Student: A phenylalanine juts from a hydrophobic helix at this site on the target, a DUF6970 domain-containing protein from Bacteroidota.

The target's sequence is MKNSIKMIVGIFLFSLTAMSCTELELEKDVPNCIKQKIRKIQREDVQNPPASVWEWKDGNKTYYYITSDCCDQFNYLYDDNCNEICAPDGGFTGTGDGNCPDFNAQIEKTLVWKDDRN

The starting minibinder, 94 residues long, is SDKEIEATPDKLEATAAQITIVFFQILDLLDKGEGEKEIKKLIRKVIKLFDKAIAHLEELIKLAQGVDEEIVQQAKEKLALYKMLKEMLKKELQ

Predicted starting complex, target first:
């Protein structure tokens, strides 16, 4: 009884620490508000095309590009605090909302998350 | 719904905290070397708490299925573990 109970308790407590890892394994520097946007997309029907989230690094500034569902919707950029900055593309003409600043031609775009549901 | 998916992990966490408290009560009695009747009573209480945790995990799986496969997979692994621990606890009552 004594040794068996200690083993059961040990396994249970270990399971609590092992399960404290986030269910959304993203890069460490992704803001929590962007993670919540990803979780919302995951709770909704798969977009057409499936959604993706990209980090856009323009010098010292970091933006998050989030693709929208079909059709004619803007694809928005957000800052580190999830303020909507602009839509660089999408919309009726595909050319965005016209509000984006001039980005550096060497802007670094890195995939953060891709919806891989069918 | 979104609200039930968000609320169910909190219920599971609360149930896990209750299990932890009762496990430490059991360990304290085992260290004293007394109270076998009380230890078995606390084991029965933990088994009921595992039943609650299992029910919360089953609900989470149903709500998250087709929505968030990461949550579903993690919940299934924890469900299998809790069922195993429950059966081990039931053997201690025999």
């Amino acid at each position: 009884m004594k040794n068996s109970i200690k083993m059961i308790v040990g396994i249970f407590l270990f399971s609590l620490t092992a399960m404290s890892c986030t269910e959304l394994e993203l890069e460490k520097d992704v803001p929590n508000c962007i993670k919540q946007k990803i979780r919302k997309i995951q709770r909704e029907d798969v977009q057409n095309p499936p959604a993706s989230v990209w980090e856009w690094k323009d010098g010292n500034k970091t933006y998050y590009y989030i693709t929208s569902d079909c059709c004619d919707q803007f694809n928005y950029l957000y800052d580190d605090n999830c303020n909507e900055i602009c839509a660089p593309d999408g919309g009726f003409t595909g050319t965005g909302d016209g509000n984006c600043p001039d980005f550096n031609a060497q802007i670094e775009k890195t995939l953060v998350w891709k919806d891989d549901r069918n | 719904s979104d609200k039930e998916i968000e609320a169910t992990p909190d219920k599971l966490e609360a149930t896990a905290a209750q299990i932890t408290i009762v496990f430490f009560q059991i360990l304290d009695l085992l260290d004293k070397g007394e109270g076998e009747k009380e230890i078995k009573k606390l084991i029965r209480k933990v088994i009921k708490l595992f039943d609650k945790a299992i029910a919360h995990l089953e609900e989470l799986i149903k709500l998250a299925q087709g929505v968030d496969e990461e949550i579903v997979q993690q919940a299934k692994e924890k469900l299998a573990l809790y069922k195993m621990l429950k059966e081990m606890l039931k053997k201690e009552l025999q």

How does the binder meet that ring?

Tutor: Every structure and outcome here is a computed prediction, with nothing measured. Binder Ile19, Phe23, Phe50, Tyr82 and Leu85, drawn from all three helices, surround that residue, target Phe12. Other binder side chains cover target Ile5, Ile8 and Val9.

Student: What does changing binder leucine 89 to tyrosine do?

Tutor: It is predicted to be strongly deleterious. Leucine rests against target Ile8, whereas the variant cannot be placed reliably on the target. A bulky ring with a polar hydroxyl probably fits poorly in this greasy spot.

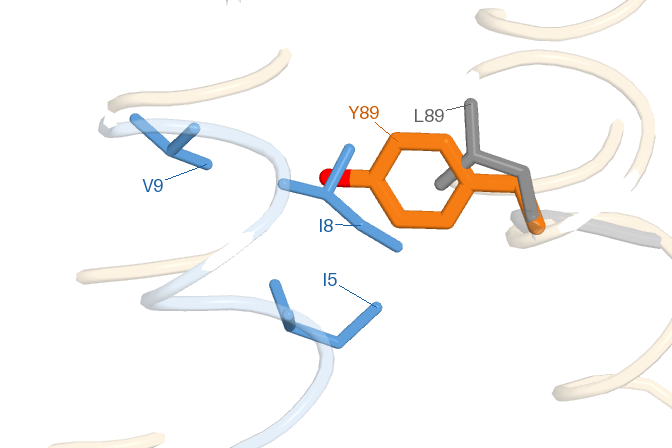
Leucine 89 to tyrosine, overlaid on the earlier pose, with the old side chain gray, the new one orange and target Ile5, Ile8 and Val9 blue. Here and below, any dashes link polar atoms that lie close in one sampled model; the text counts only contacts that most of the models share.

Student: And alanine 16 to glutamate?

Tutor: That comes out ahead in the prediction and becomes the working design. Alanine only grazes target Phe12 and Leu16, while glutamate lies against both. Its methylene groups plausibly supply the reach, leaving the charged tip to the water.

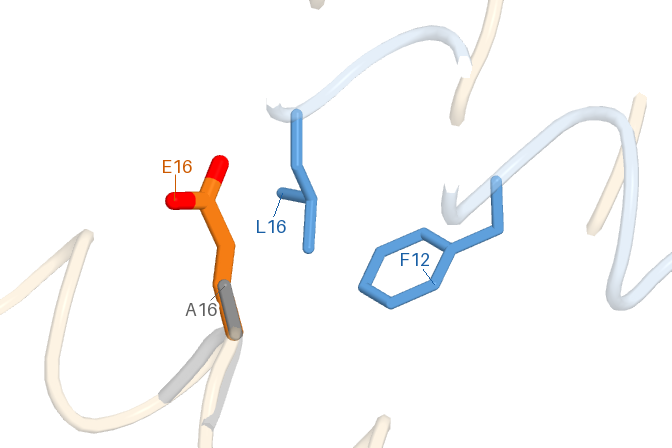
Alanine 16 to glutamate, beside target Phe12 and Leu16.

Student: What about proline 9 to isoleucine, glutamate 69 to asparagine and glutamate 92 to isoleucine together?

Tutor: The set is predicted to be beneficial, and all three join the working design. Binder Ile9 brushes target Cys21 and Glu23, where proline has no lasting contact. Glu69 only skims target Gln36, but Asn69 sits against it and hydrogen-bonds to target Asn32 through backbone and side chain. Ile92 trades a hydrogen bond to target Ser4 for packing, and stays against target Ile5. Binder Asp2 also gains a salt bridge to target Lys35. No single change can take the credit.

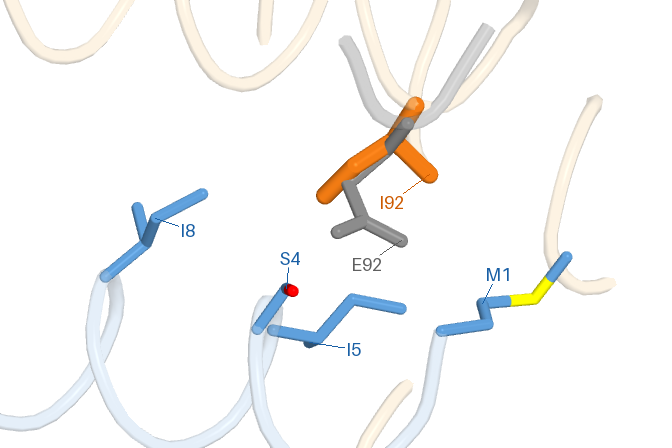
Glutamate 92 to isoleucine, with target Met1, Ser4, Ile5 and Ile8.

Student: How about glutamate 6 to aspartate, glutamate 16 to methionine and asparagine 69 back to glutamate?

Tutor: This variant comes out far behind in the prediction. Asp6 escapes the like charge of target Glu23, and Met16 still covers target Phe12 and Leu16. Position 69, however, swaps its hydrogen bonds with target Asn32 for a backbone bond to Gln36, and binder Asp2 loses its salt bridge. Those losses may outweigh the rest.

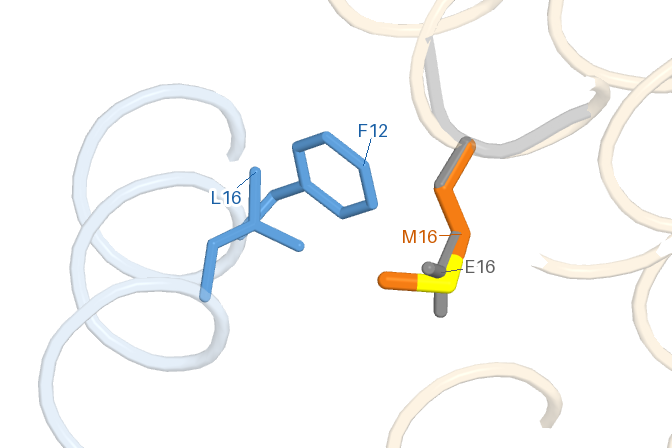
Glutamate 16 to methionine, beside target Phe12 and Leu16.

Student: Leucine 85 to methionine?

Tutor: It is predicted to be neutral, so leucine stays. Both contact target Ile8, Ile11 and Phe12, although binder Leu81 slips off Ile11 in the variant. A flexible hydrophobic chain of similar size seems to do the same job.

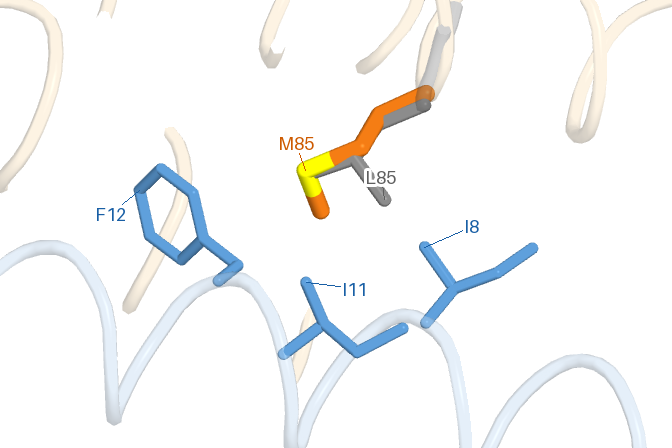
Leucine 85 to methionine, among target Ile8, Ile11 and Phe12.

Student: What happens with aspartate 68 to glutamate?

Tutor: That is predicted to be highly deleterious. From a binder loop, aspartate leans on target Lys35 and forms a salt bridge with Arg39. Glutamate merely brushes target Asn32, and neighbouring binder Val67 and Asn69 lose hydrogen bonds. The charge is unchanged, so the extra methylene probably upsets a close fit.

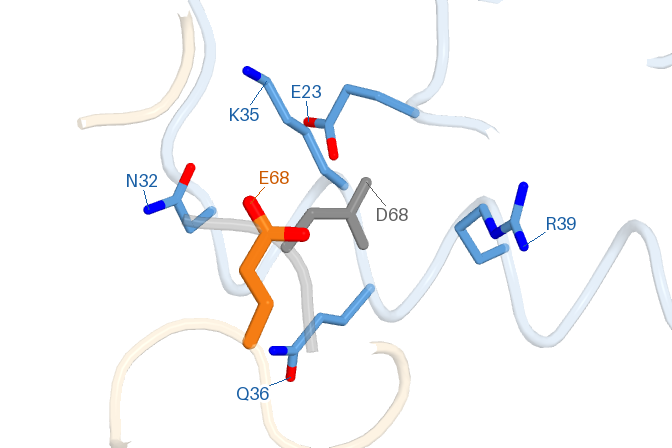
Aspartate 68 to glutamate, near target Asn32, Lys35 and Arg39.

Student: And the binder's isoleucine 5 to tyrosine, isoleucine 43 to tyrosine and leucine 81 to histidine?

Tutor: They fall far behind in the prediction. The binder shifts, and its position 5 moves from target Glu23 to Asn32, while Tyr43 keeps the contact with target Ile5. His81 hydrogen-bonds to target Ser15 in place of leucine's packing against Ile11 and Met19. Added bulk or lost hydrophobic cover could be responsible.

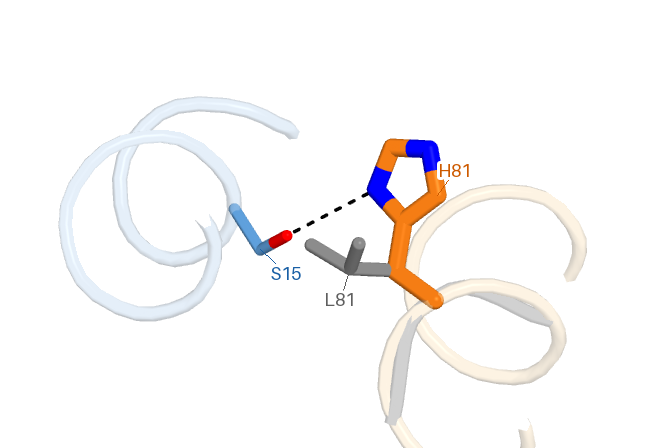
Leucine 81 to histidine, beside target Ser15.

Student: Suppose we change aspartate 68 to arginine, glutamine 74 to lysine and methionine 88 to glycine?

Tutor: The predicted effect is strongly deleterious. Arg68 loses target Lys35 and Arg39, which probably repel it. Lys74 keeps only glancing contacts, where glutamine lies on target Cys21 and hydrogen-bonds to the Thr22 backbone. Glycine has no side chain to replace methionine against target Ile8. Each could contribute.

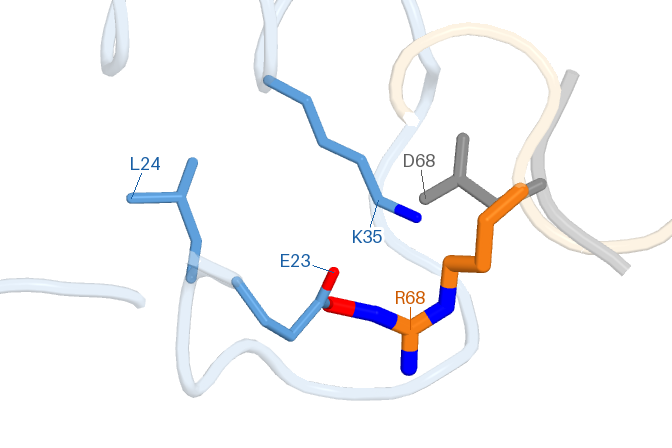
Aspartate 68 to arginine, with target Glu23, Leu24 and Lys35.

Student: What of glutamate 77 to asparagine?

Tutor: It comes out behind in the prediction. A faint contact with target Met19 disappears, binder Leu81 also leaves Met19, and binder Asp68 leaves target Lys35. Glutamate touches so little that the effect may be indirect, perhaps because asparagine favors a helix less.

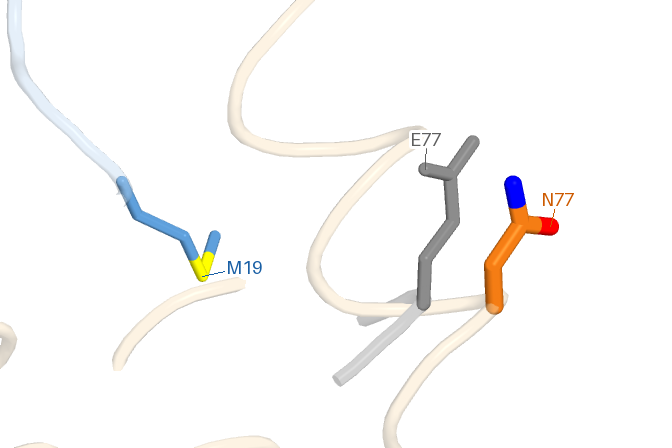
Glutamate 77 to asparagine, near target Met19.

Student: Aspartate 2 to glutamate, with isoleucine 9 to glutamine and leucine 30 to valine?

Tutor: Together they are predicted to be very deleterious. Position 2 gives up its salt bridge to target Lys35, and position 9 its light touch on target Cys21 and Glu23. The shorter Val30 still reaches target Lys2 but misses Ile5. A new salt bridge from binder Asp31 to target Lys6 apparently cannot compensate.

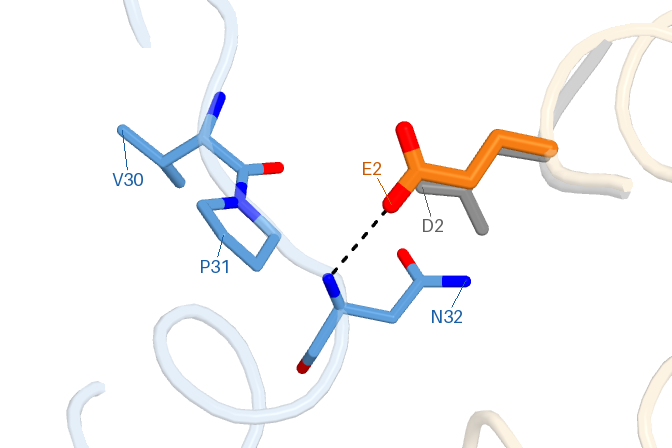
Aspartate 2 to glutamate, with target Val30, Pro31 and Asn32.

Student: How does aspartate 68 to glutamine fare?

Tutor: It lands far behind in the prediction. Glutamine offers target Arg39 a hydrogen bond in place of the salt bridge, and binder Val67 and Asn69 lose their backbone bonds to the target. Since glutamate also does badly, this position seems to need both a short side chain and a negative charge.

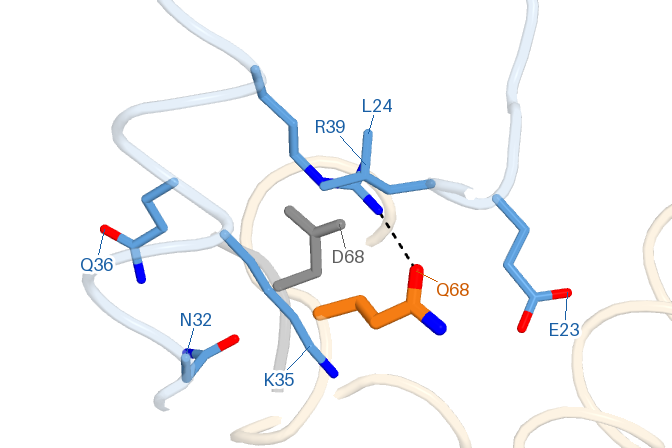
Aspartate 68 to glutamine, near target Asn32, Lys35, Gln36 and Arg39.

Student: And isoleucine 19 to leucine, phenylalanine 23 to tryptophan and asparagine 69 to threonine?

Tutor: That combination is predicted to be severely deleterious. In the working design, Ile19 meets target Phe12, Phe23 spans target Ile8, Val9 and Phe12, and Asn69 bonds to target Asn32. The variant has no dependable arrangement on the target, so crowding by tryptophan is only one possible cause.

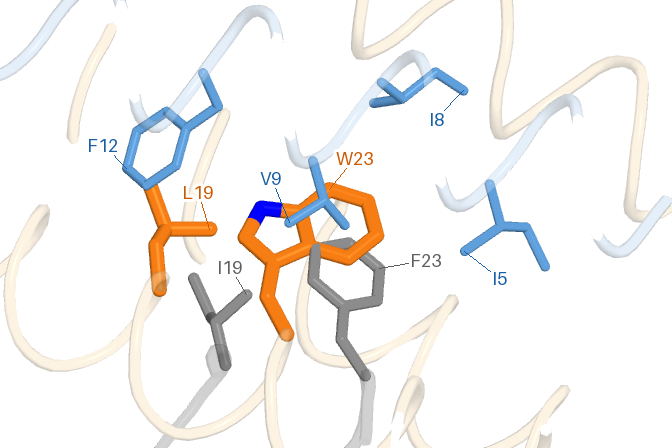
Phenylalanine 23 to tryptophan and isoleucine 19 to leucine, with target Ile5, Ile8, Val9 and Phe12.

Student: What does lysine 78 to tyrosine give?

Tutor: A variant far behind in the prediction. Tyrosine retains lysine's packing and hydrogen bond with target Met19, and adds both at target Ser15. Yet binder Leu60 loses target Cys21, and binder Val67 its bond to target Lys35. Accommodating the ring may disturb the fit elsewhere.

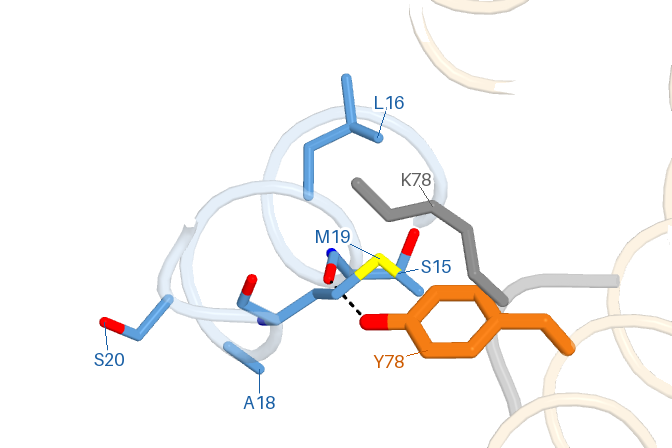
Lysine 78 to tyrosine, with target Ser15, Leu16 and Met19.

Student: Phenylalanine 23 to glutamine, isoleucine 71 to lysine and methionine 88 to leucine?

Tutor: These are predicted to be strongly deleterious. Beforehand, Phe23 covers target Ile8, Val9 and Phe12, Ile71 meets target Thr22 and Glu23, and Met88 meets target Ile8. Afterwards the binder's placement is too uncertain to read. Putting an amide in the hydrophobic patch is a plausible cause, though it is not isolated.

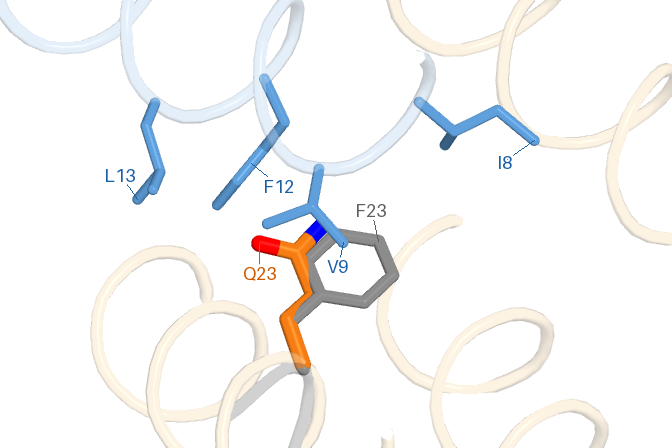
Phenylalanine 23 to glutamine, overlaid on the earlier pose, with target Ile8, Val9, Phe12 and Leu13.

Student: What about glutamate 6 to glutamine?

Tutor: This is predicted to be beneficial and enters the working design. Glutamate sits near the equally negative target Glu23. Glutamine touches it lightly with a similar shape and no charge, which probably relieves repulsion. Binder Glu70 also gains a backbone hydrogen bond to target Gln36.

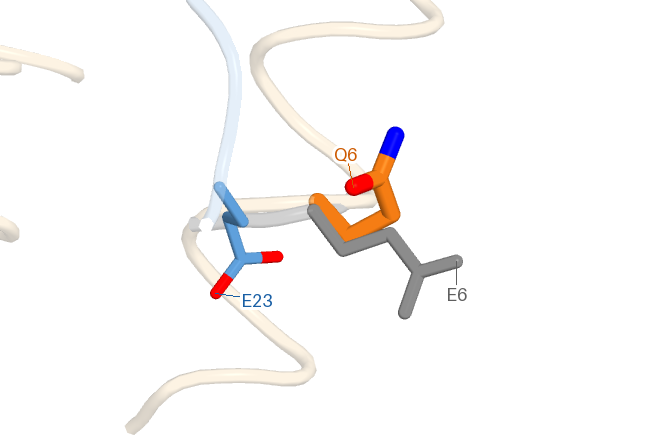
Glutamate 6 to glutamine, beside target Glu23.

Student: And isoleucine 21 to threonine?

Tutor: It comes out level in the prediction and is not kept. Neither side chain engages the target steadily, which may explain the tolerance. Binder Ile92 picks up target Met1 without evident benefit.

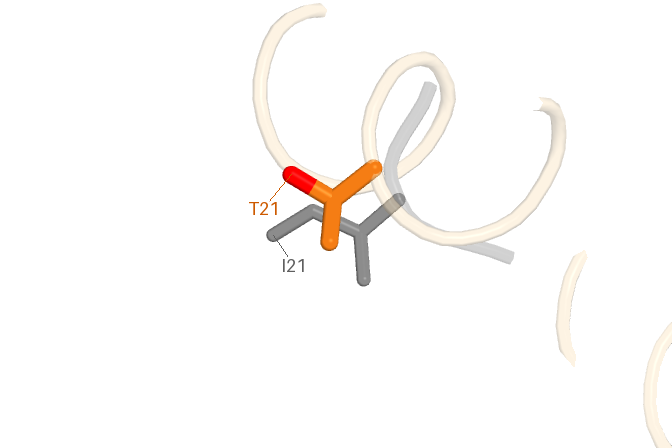
Isoleucine 21 to threonine, with no target residue near enough to draw.

Student: Aspartate 28 to proline?

Tutor: The change is predicted to be neutral, and aspartate remains. Neither holds a target contact. Proline often strains a helix, and nearby contacts do rearrange: binder Phe23 and Ile26 leave target Ile8 and Ile5, while binder Phe24 and Asp31 gain target Leu13 and Lys6. These may cancel out.

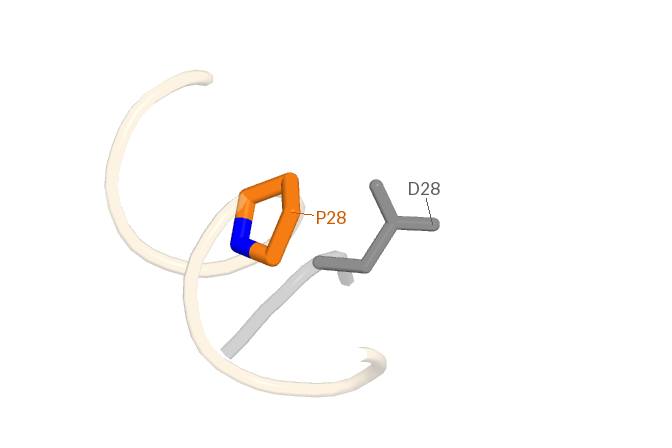
Aspartate 28 to proline, with no target residue within drawing range.

Student: What if isoleucine 21 to threonine and aspartate 28 to proline come with glutamate 77 to aspartate?

Tutor: Then the variant trails far behind in the prediction. Positions 21 and 28 stay off the target, and Asp77 loses the slight contact with target Met19. The first two changes are neutral singly, so suspicion falls on aspartate, which like asparagine is shorter than glutamate and poorer in helices. A combined effect remains possible.

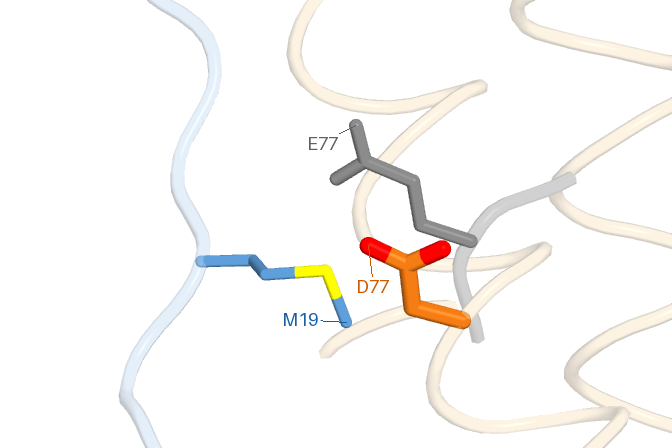
Glutamate 77 to aspartate, near target Met19.

Student: How about glutamate 36 to isoleucine?

Tutor: It is about even in the prediction, so the working design stands. Isoleucine settles against target Met1, which glutamate hardly reaches. Covering a probably mobile chain end may be worth little.

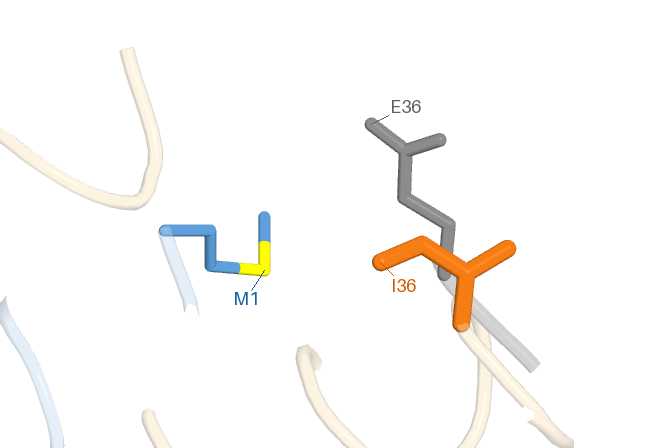
Glutamate 36 to isoleucine, beside target Met1.

Student: Which design is best overall?

Tutor: The one carrying glutamate 6 to glutamine, proline 9 to isoleucine, alanine 16 to glutamate, glutamate 69 to asparagine and glutamate 92 to isoleucine. It comes out far ahead of the start in the prediction, with a confidently modelled interface.

Its sequence is SDKEIQATIDKLEATEAQITIVFFQILDLLDKGEGEKEIKKLIRKVIKLFDKAIAHLEELIKLAQGVDNEIVQQAKEKLALYKMLKEMLKKILQ

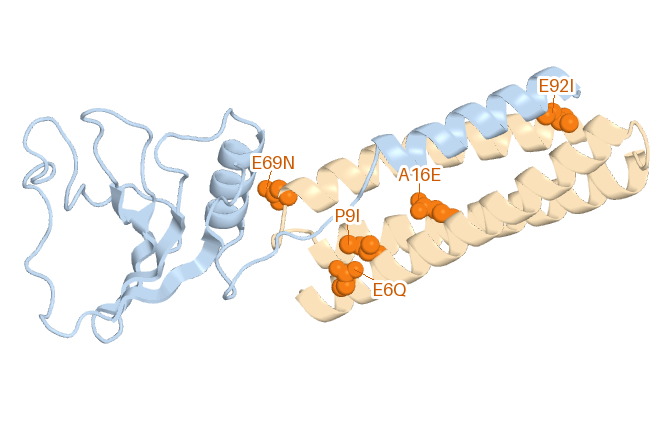
The final complex, with the target pale blue, the binder pale orange and side chains that differ from the start as orange spheres.

Student: So what does this target want from a binder?

Tutor: The predictions favor close hydrophobic cover of target Ile5, Ile8, Val9, Ile11 and Phe12. Binder Phe23, Phe50 and Tyr82 supply rings, while Ile19, Leu30, Leu81, Leu85, Met88, Leu89 and Ile92 supply nonpolar chains. Methionine also serves at 85, and position 16 benefits from glutamate's reach to target Phe12 and Leu16.

At the target's polar patch of Asn32, Lys35, Gln36 and Arg39, they favor the short, negative Asp68 on the binder, flanked by hydrogen bonds from Val67 and Asn69. Elsewhere they prefer an uncharged Gln6 near target Glu23, and Glu77 and Lys78 beside target Met19.

They disfavor tyrosine at binder positions 78 and 89, longer side chains at 68 and probably shorter ones at 77. An added contact is not expected to help if it costs the hydrogen bonds around the binder's loop.